Scientist: Which surface of this helicase does the nanobody cover?

The target sequence: MSRPFARNRASDARQLARLIRTGTKRTLKAARALREICEAYGVHLPELRVRQGRITLGACRVDDAVRLARLLGAPSPGPDVPDADAVRDLLVQAFSAATGGGTLDVSVREKASDVVELGALDARAARRLIGALRF

The starting nanobody: ELQLVESGGGLVQAGGSLTVSCAASGFTFSDYNTGWSRQAPGKERELVAGITFLGIARYADTVKGRFTISRDNAKNTLYLQMNSLKPEDTAMYYCARINYGLGALLKSSYWGQGTQVTVSG

A model of the two together, with the target as the first chain:
Amino acid sequence: MSRPFARNRASDARQLARLIRTGTKRTLKAARALREICEAYGVHLPELRVRQGRITLGACRVDDAVRLARLLGAPSPGPDVPDADAVRDLLVQAFSAATGGGTLDVSVREKASDVVELGALDARAARRLIGALRF
Amino acid sequence: ELQLVESGGGLVQAGGSLTVSCAASGFTFSDYNTGWSRQAPGKERELVAGITFLGIARYADTVKGRFTISRDNAKNTLYLQMNSLKPEDTAMYYCARINYGLGALLKSSYWGQGTQVTVSG
Repeated sequence: MSRPFARNRASDARQLARLIRTGTKRTLKAARALREICEAYGVHLPELRVRQGRITLGACRVDDAVRLARLLGAPSPGPDVPDADAVRDLLVQAFSAATGGGTLDVSVREKASDVVELGALDARAARRLIGALRF
Repeated sequence: ELQLVESGGGLVQAGGSLTVSCAASGFTFSDYNTGWSRQAPGKERELVAGITFLGIARYADTVKGRFTISRDNAKNTLYLQMNSLKPEDTAMYYCARINYGLGALLKSSYWGQGTQVTVSG
């Protein structure tokens, strides 16, 4: 019995599953590399994890965000500790400059003046960040 | 005006050691990531070592364990101590002030004129 034009749904499902596994593997690899680089540079991102195919950077202290921005080439903010709004702007500009126009969605929590939320990256944006930091 | 002046190059026998230096002026040295690249005749410029404004060092695989990068912010000076030198280390060595992170050393940096290191034997 021949079915020359029938679509094989099991084959299509296996192909889709393979593509998803490959994408997840790349994202996990990028997240591991980013965690290692941040740890090596003393940038503490305790909430960094992979969620829904993206790398969630989470929240960090203002001091860690400043350190990251300066590692990306930002100028020193001076002797005083800048507030979270100033640090958000510094980091967004440093990220964009270091990644050739990349976007990082940094936000400030209403009642946490010593914390900034760094948002999330897809694997490509994470690799651009890794490339900007890594030798 | 921004200046990076490399010095300390010379002729050295294989297995020997040499330190090259870079005197920086015209910018706030302690605010910047810095590093070294090198270019041998007929070859492309390549990474050697980088050091962040915090003093965290990174090295190309070809020099790990043999070269040490360091900085003295009080003297506005960058150093590269080269041990166990090999003929393939022969190159012009360039000091860099890196505009962004260490990954930008070759792509977006200000360079000195270089100092020649020649390894014989």

Colleague: It covers several helical segments and adjoining loops, including the chain's C-terminal end, where aromatic and leucine side chains lie beside arginines. Every structure and binding verdict here comes from computation, not experiment. Numbering is sequential along each chain rather than by an antibody scheme.

In the binder's CDR1, Asp31 forms a salt bridge with target Arg70, and Asn33 hydrogen-bonds to the backbone of target Leu71. In CDR2, Thr52 rests on target Tyr41 and Leu71, Phe53 on Arg70 and Leu71, Leu54 on Arg67, and Ile56 on Tyr41. Binder Leu47, Arg58, Leu102 and Leu105 gather around target Phe135. In CDR3, Tyr100 lies against target Ala97 and Ala98, while Gly103 makes backbone hydrogen bonds with target Ala132 and Arg134.

Scientist: What does the first round, Ser30Asp + Gly103Leu, do to the binder?

Colleague: It is predicted to impair binding severely. Ser30 in CDR1 only grazes target Arg70 beforehand, whereas Gly103 bonds to the target's backbone. Leucine might crowd that close approach, but the variant has no reliable pose, and neither substitution is isolated.

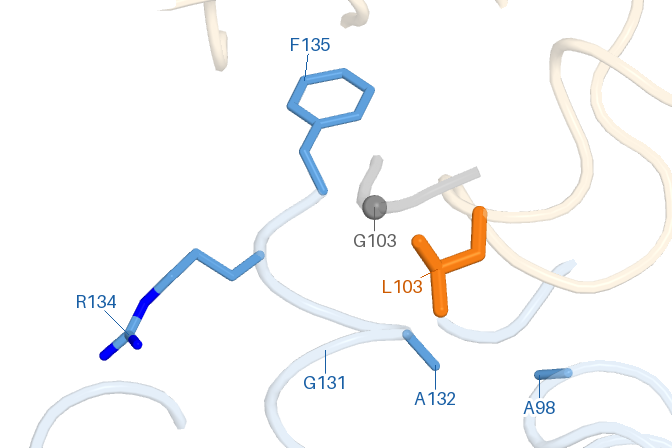
Gly103Leu is shown with the old residue gray, the new one orange, and target residues, including Ala132 and Arg134, blue. In every panel, a dashed line is a polar contact in that particular model; the discussion ignores those that don't recur across predictions.

Scientist: And Gly103Asp + Leu105Asp, both in CDR3?

Colleague: This pair is far inferior to the start by the score. It puts charges where glycine meets the target's backbone and leucine covers target Phe135. Burying carboxylates there is probably costly, though the new contacts are uncertain.

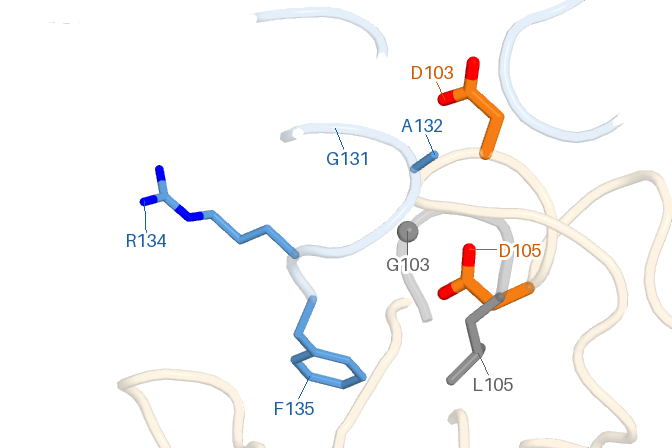
Gly103Asp + Leu105Asp is laid onto the earlier pose beside target Ala132, Arg134 and Phe135.

Scientist: How about Ser30Met + Tyr100Ile?

Colleague: It underperforms the start in silico. Methionine replaces a serine that hardly reaches target Arg70, and isoleucine replaces the ring lying on target Ala97 and Ala98. Without a dependable pose, the cause stays open.

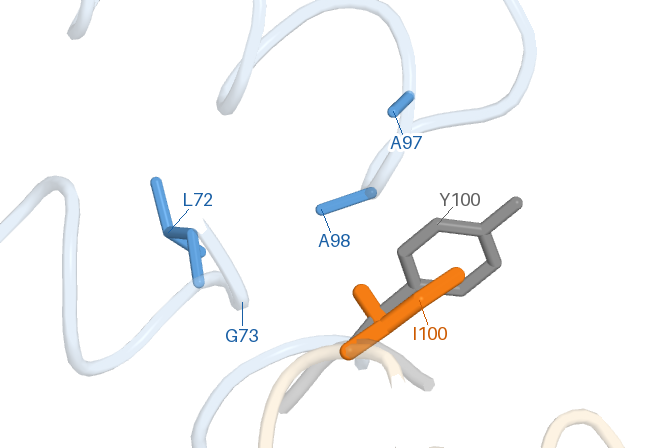
Tyr100Ile appears with target Leu72, Gly73, Ala97 and Ala98.

Scientist: What comes of Phe53Met + Leu102Tyr?

Colleague: Binding is predicted to be greatly impaired. The pair alters two packing sites, the CDR2 ring on target Arg70 and Leu71 and the CDR3 leucine on target Phe135. Either could be responsible, and the variant cannot be placed with confidence.

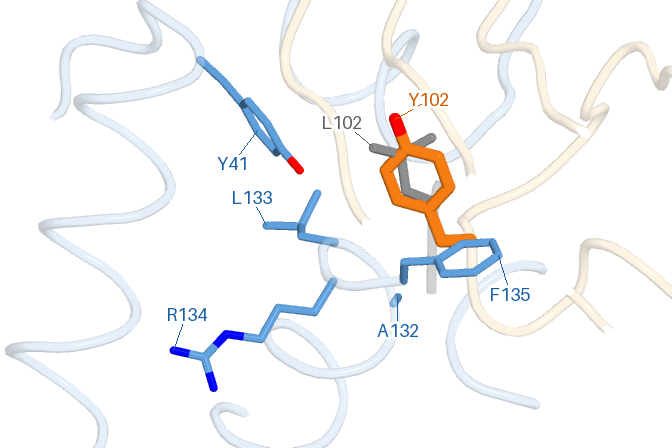
Leu102Tyr is drawn near target Tyr41, Leu133 and Phe135.

Scientist: What about Asp31Arg alone?

Colleague: By the score, it is far inferior to the start. Aspartate pairs with target Arg70, so reversing its charge plausibly turns attraction into repulsion, although no trustworthy pose confirms this.

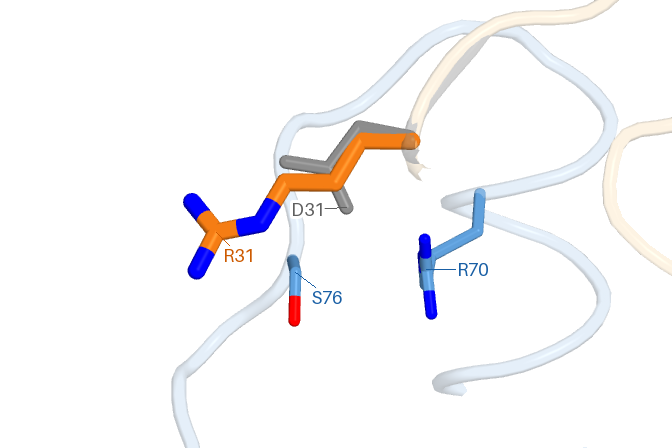
Asp31Arg is overlaid on the earlier pose with target Arg70 and Ser76.

Scientist: And Leu102Trp?

Colleague: It underperforms heavily in silico, leaving the start as the running best. Leucine fits against target Phe135, while the tryptophan variant finds no convincing placement. Together with the earlier tyrosine, this suggests that large aromatics fit poorly here.

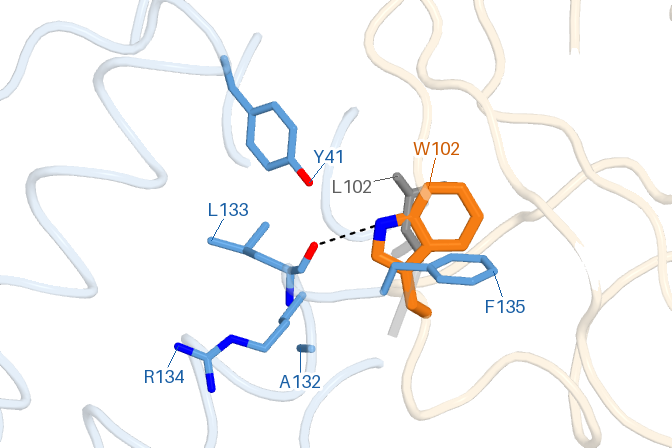
Leu102Trp is shown among target Tyr41, Ala132 and Phe135.

Scientist: How does Leu54Tyr fare in CDR2?

Colleague: It is predicted to improve binding and becomes the running best. Tyrosine keeps the packing against target Arg67 and adds a hydrogen bond to the backbone of target Tyr41, which leucine's side chain cannot make.

The surroundings shift too, so that bond may be only part of the reason. Binder Asp31 trades its salt bridge with target Arg70 for a backbone hydrogen bond, binder Tyr100 meets target Gly73, and binder Gly101 bonds backbone to backbone with target Leu71. Binder Asn33 and Thr52 lose their hold on that leucine.

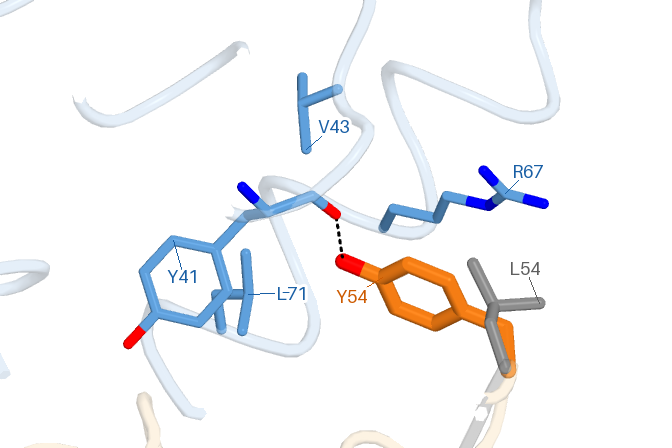
Leu54Tyr appears with target Tyr41 and Arg67, the old binder laid onto the new pose.

Scientist: With Tyr54 kept, what does Phe53Val + Gly101Pro do?

Colleague: It is far inferior by the score. Valine shrinks the side chain resting on target Arg70, and proline stiffens the CDR3 backbone that bonds to target Leu71, also removing an amide hydrogen. Both are plausible causes, but the resulting pose is unreliable.

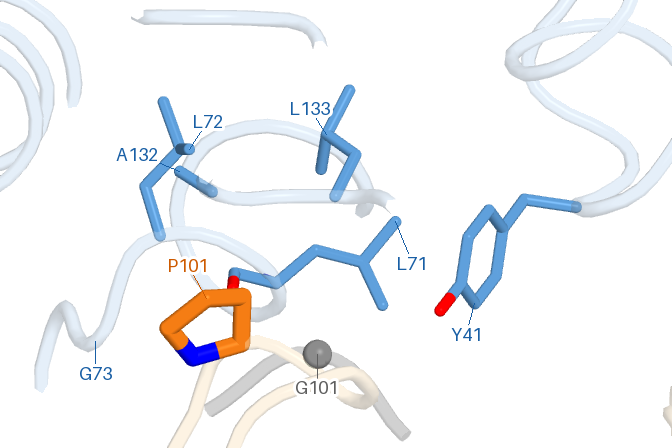
Gly101Pro is laid onto the earlier pose near target Leu71, Leu72 and Gly73.

Scientist: And Gly103Arg?

Colleague: This substitution is predicted to impair binding sharply. In the running best, Gly103 only brushes target Tyr41, Arg134 and Phe135, so lost contacts explain little, and arginine's placement is uncertain. The loop may need glycine's small size or flexibility.

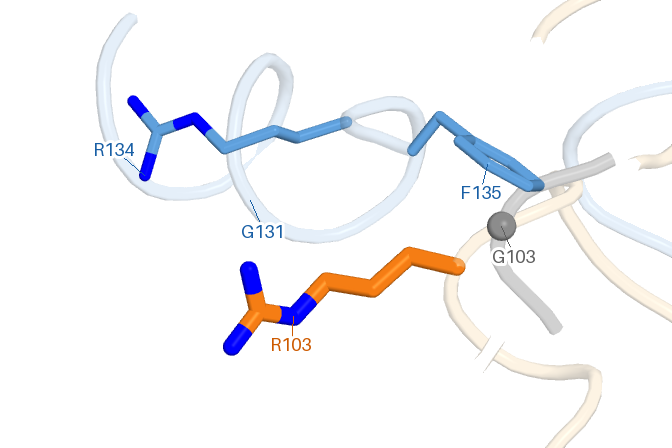
Gly103Arg is drawn beside target Gly131, Arg134 and Phe135.

Scientist: What happens with Asn99Glu + Tyr100Gly in CDR3?

Colleague: The pair outperforms the running best in silico, and both substitutions carry forward. Asn99 skims target Arg70 and Gly73, whereas Glu99 has no lasting contact. Tyr100 leans on target Gly73, while Gly100 only grazes target Arg70 through Gly73. These contacts do not explain the gain.

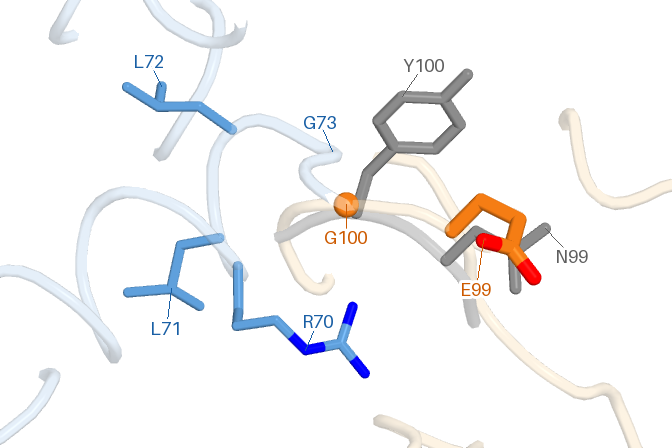
Asn99Glu + Tyr100Gly is shown with target Arg70, Leu71, Leu72 and Gly73.

Scientist: What about Tyr54Asp + Lys107Thr?

Colleague: It is superior by the score and becomes the running best. Asp54 exchanges tyrosine's packing and hydrogen bond for a salt bridge with target Arg67. Binder position 107, in CDR3, makes no stable contact before or after. Both substitutions make the binder more negative, which may suit this arginine-rich surface, but neither can take sole credit.

Binder Asp31 regains its salt bridge with target Arg70, giving up its backbone bond there and its packing on target Ser76. Binder Ser30 gains a backbone hydrogen bond to that arginine, and binder Asn33 replaces Gly101 in bonding to target Leu71.

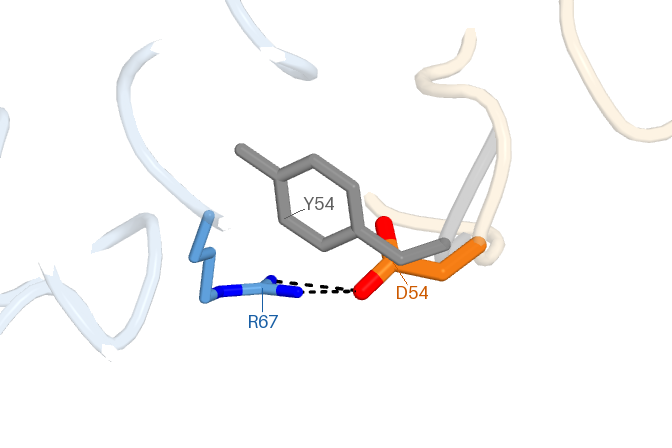
Tyr54Asp appears beside target Arg67, with the old binder laid onto the new pose.

Scientist: How does Phe53Ile compare with that design?

Colleague: It underperforms by a wide margin in silico. Phenylalanine spans target Arg70 and Leu71, and the isoleucine variant has no credible pose. Hydrophobicity alone seems insufficient, and a need for the flat ring would also fit the methionine and valine rounds.

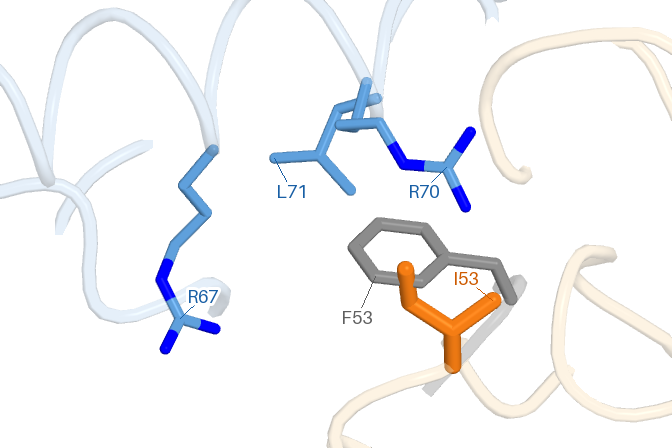
Phe53Ile is drawn with target Arg67, Arg70 and Leu71.

Scientist: And Arg58Gln in CDR2?

Colleague: It is about level by the score, so Arg58 stays. Arginine lies against target Tyr41, Arg134 and Phe135, with its charge close to that of Arg134. Glutamine keeps the latter two contacts and hydrogen-bonds to target Tyr41 and the backbones of Leu133 and Phe135. Binder Leu105 also replaces Leu102 against target Phe135. Extra hydrogen bonds need not bring a net gain, perhaps because they displace bonds to water.

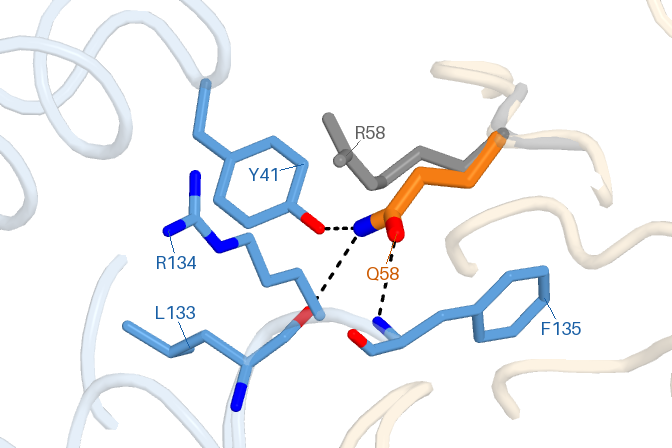
Arg58Gln is shown among target Tyr41, Leu133, Arg134 and Phe135.

Scientist: What does Gly50Arg do, also in CDR2?

Colleague: It is predicted to impair binding greatly. Glycine scarcely reaches target Phe135, whereas arginine hydrogen-bonds to target Tyr41 and the backbones of Leu133 and Arg134, and presses on Arg134 and Phe135. However, binder Phe53 loses target Leu71, binder Asn33 switches from that leucine to target Arg70, and binder Arg58 leaves target Arg134. Despite new packing by binder Ala60 and Leu102, the added bulk seems to disturb the fit.

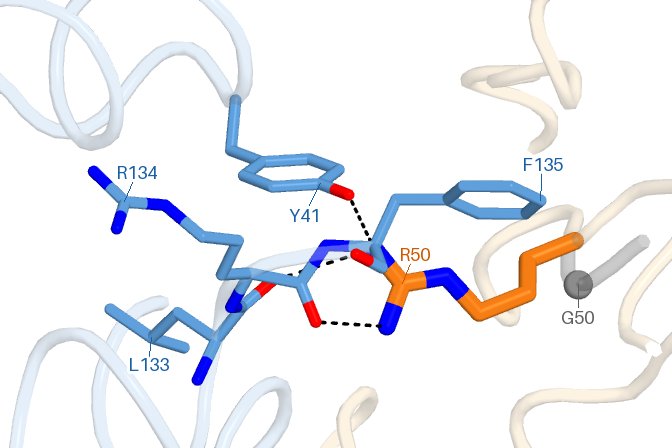
Gly50Arg appears with target Tyr41, Leu133, Arg134 and Phe135.

Scientist: And Gly50Tyr + Arg58Asp?

Colleague: The result is far inferior by the score. Tyr50 hydrogen-bonds to target Tyr41 and rests on Phe135, but Asp58 hardly reaches either, forfeiting arginine's packing. Binder Leu102 moves from target Phe135 to Tyr41 and Leu133. Binder Asn33 and Phe53 again lose target Leu71, suggesting the same trouble with bulk at position 50, though Asp58 may contribute.

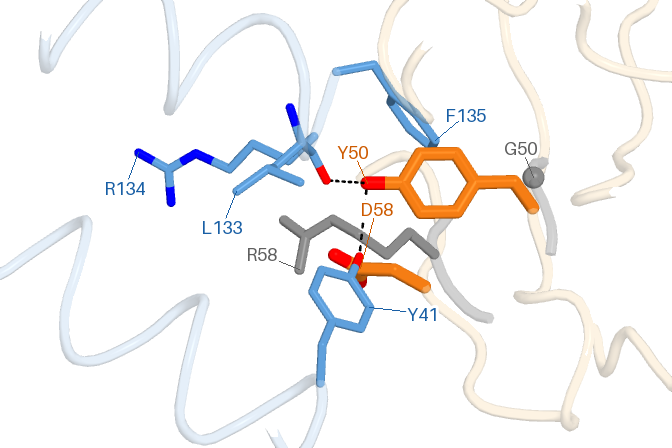
Gly50Tyr + Arg58Asp is drawn near target Tyr41, Arg134 and Phe135.

Scientist: What about Tyr59Asn + Gly103Ala?

Colleague: In silico, it underperforms the running best severely. Binder position 59, in CDR2, only brushes target Phe135 either way. Ala103 packs against target Ala132 in place of glycine's backbone hydrogen bond, and binder Leu102 loses its own backbone bond there. Binder Arg58 leaves target Arg134, while binder Leu105 gains target Phe135. Even a methyl group may hold the backbones apart, although an effect of Asn59 cannot be excluded.

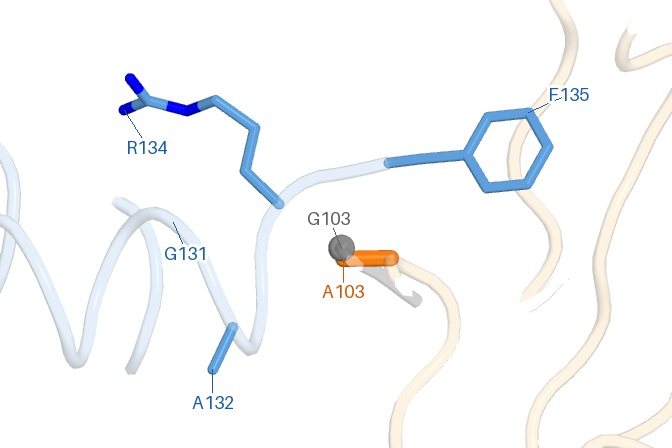
Gly103Ala is shown beside target Gly131, Ala132, Arg134 and Phe135.

Scientist: Which design ranks highest overall?

Colleague: The one carrying Leu54Asp + Asn99Glu + Tyr100Gly + Lys107Thr, which is far superior to the start by the score and has a confidently predicted interface.

Its sequence: ELQLVESGGGLVQAGGSLTVSCAASGFTFSDYNTGWSRQAPGKERELVAGITFDGIARYADTVKGRFTISRDNAKNTLYLQMNSLKPEDTAMYYCARIEGGLGALLTSSYWGQGTQVTVSG

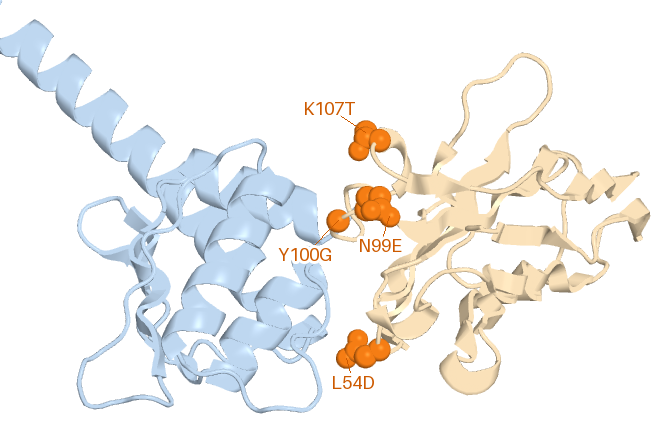
The whole final complex shows the target in pale blue and the binder in pale orange, with side chains that differ from the start as orange spheres.

Scientist: So what does this target want from a binder?

Colleague: The predictions favor acidic side chains at binder positions 31 and 54, facing target Arg70 and Arg67, with tyrosine also outperforming leucine at 54. They favor the aromatic ring of binder Phe53 across target Arg70 and Leu71, supported by binder Asn33 and Thr52. Binder Ile56 covers target Tyr41, while binder Leu47, Leu102 and Arg58 enclose target Phe135, with glutamine about as good at 58.

In CDR3, they favor a glycine-rich stretch that brings the backbones together, binder Gly101 with target Leu72, and binder Leu102 and Gly103 with target Ala132. They disfavor arginine at binder position 31, bulk at 50, nonaromatic replacements at 53 and large rings at 102. Every variant that replaces Gly103 is far inferior by the score, so that position is best left as glycine.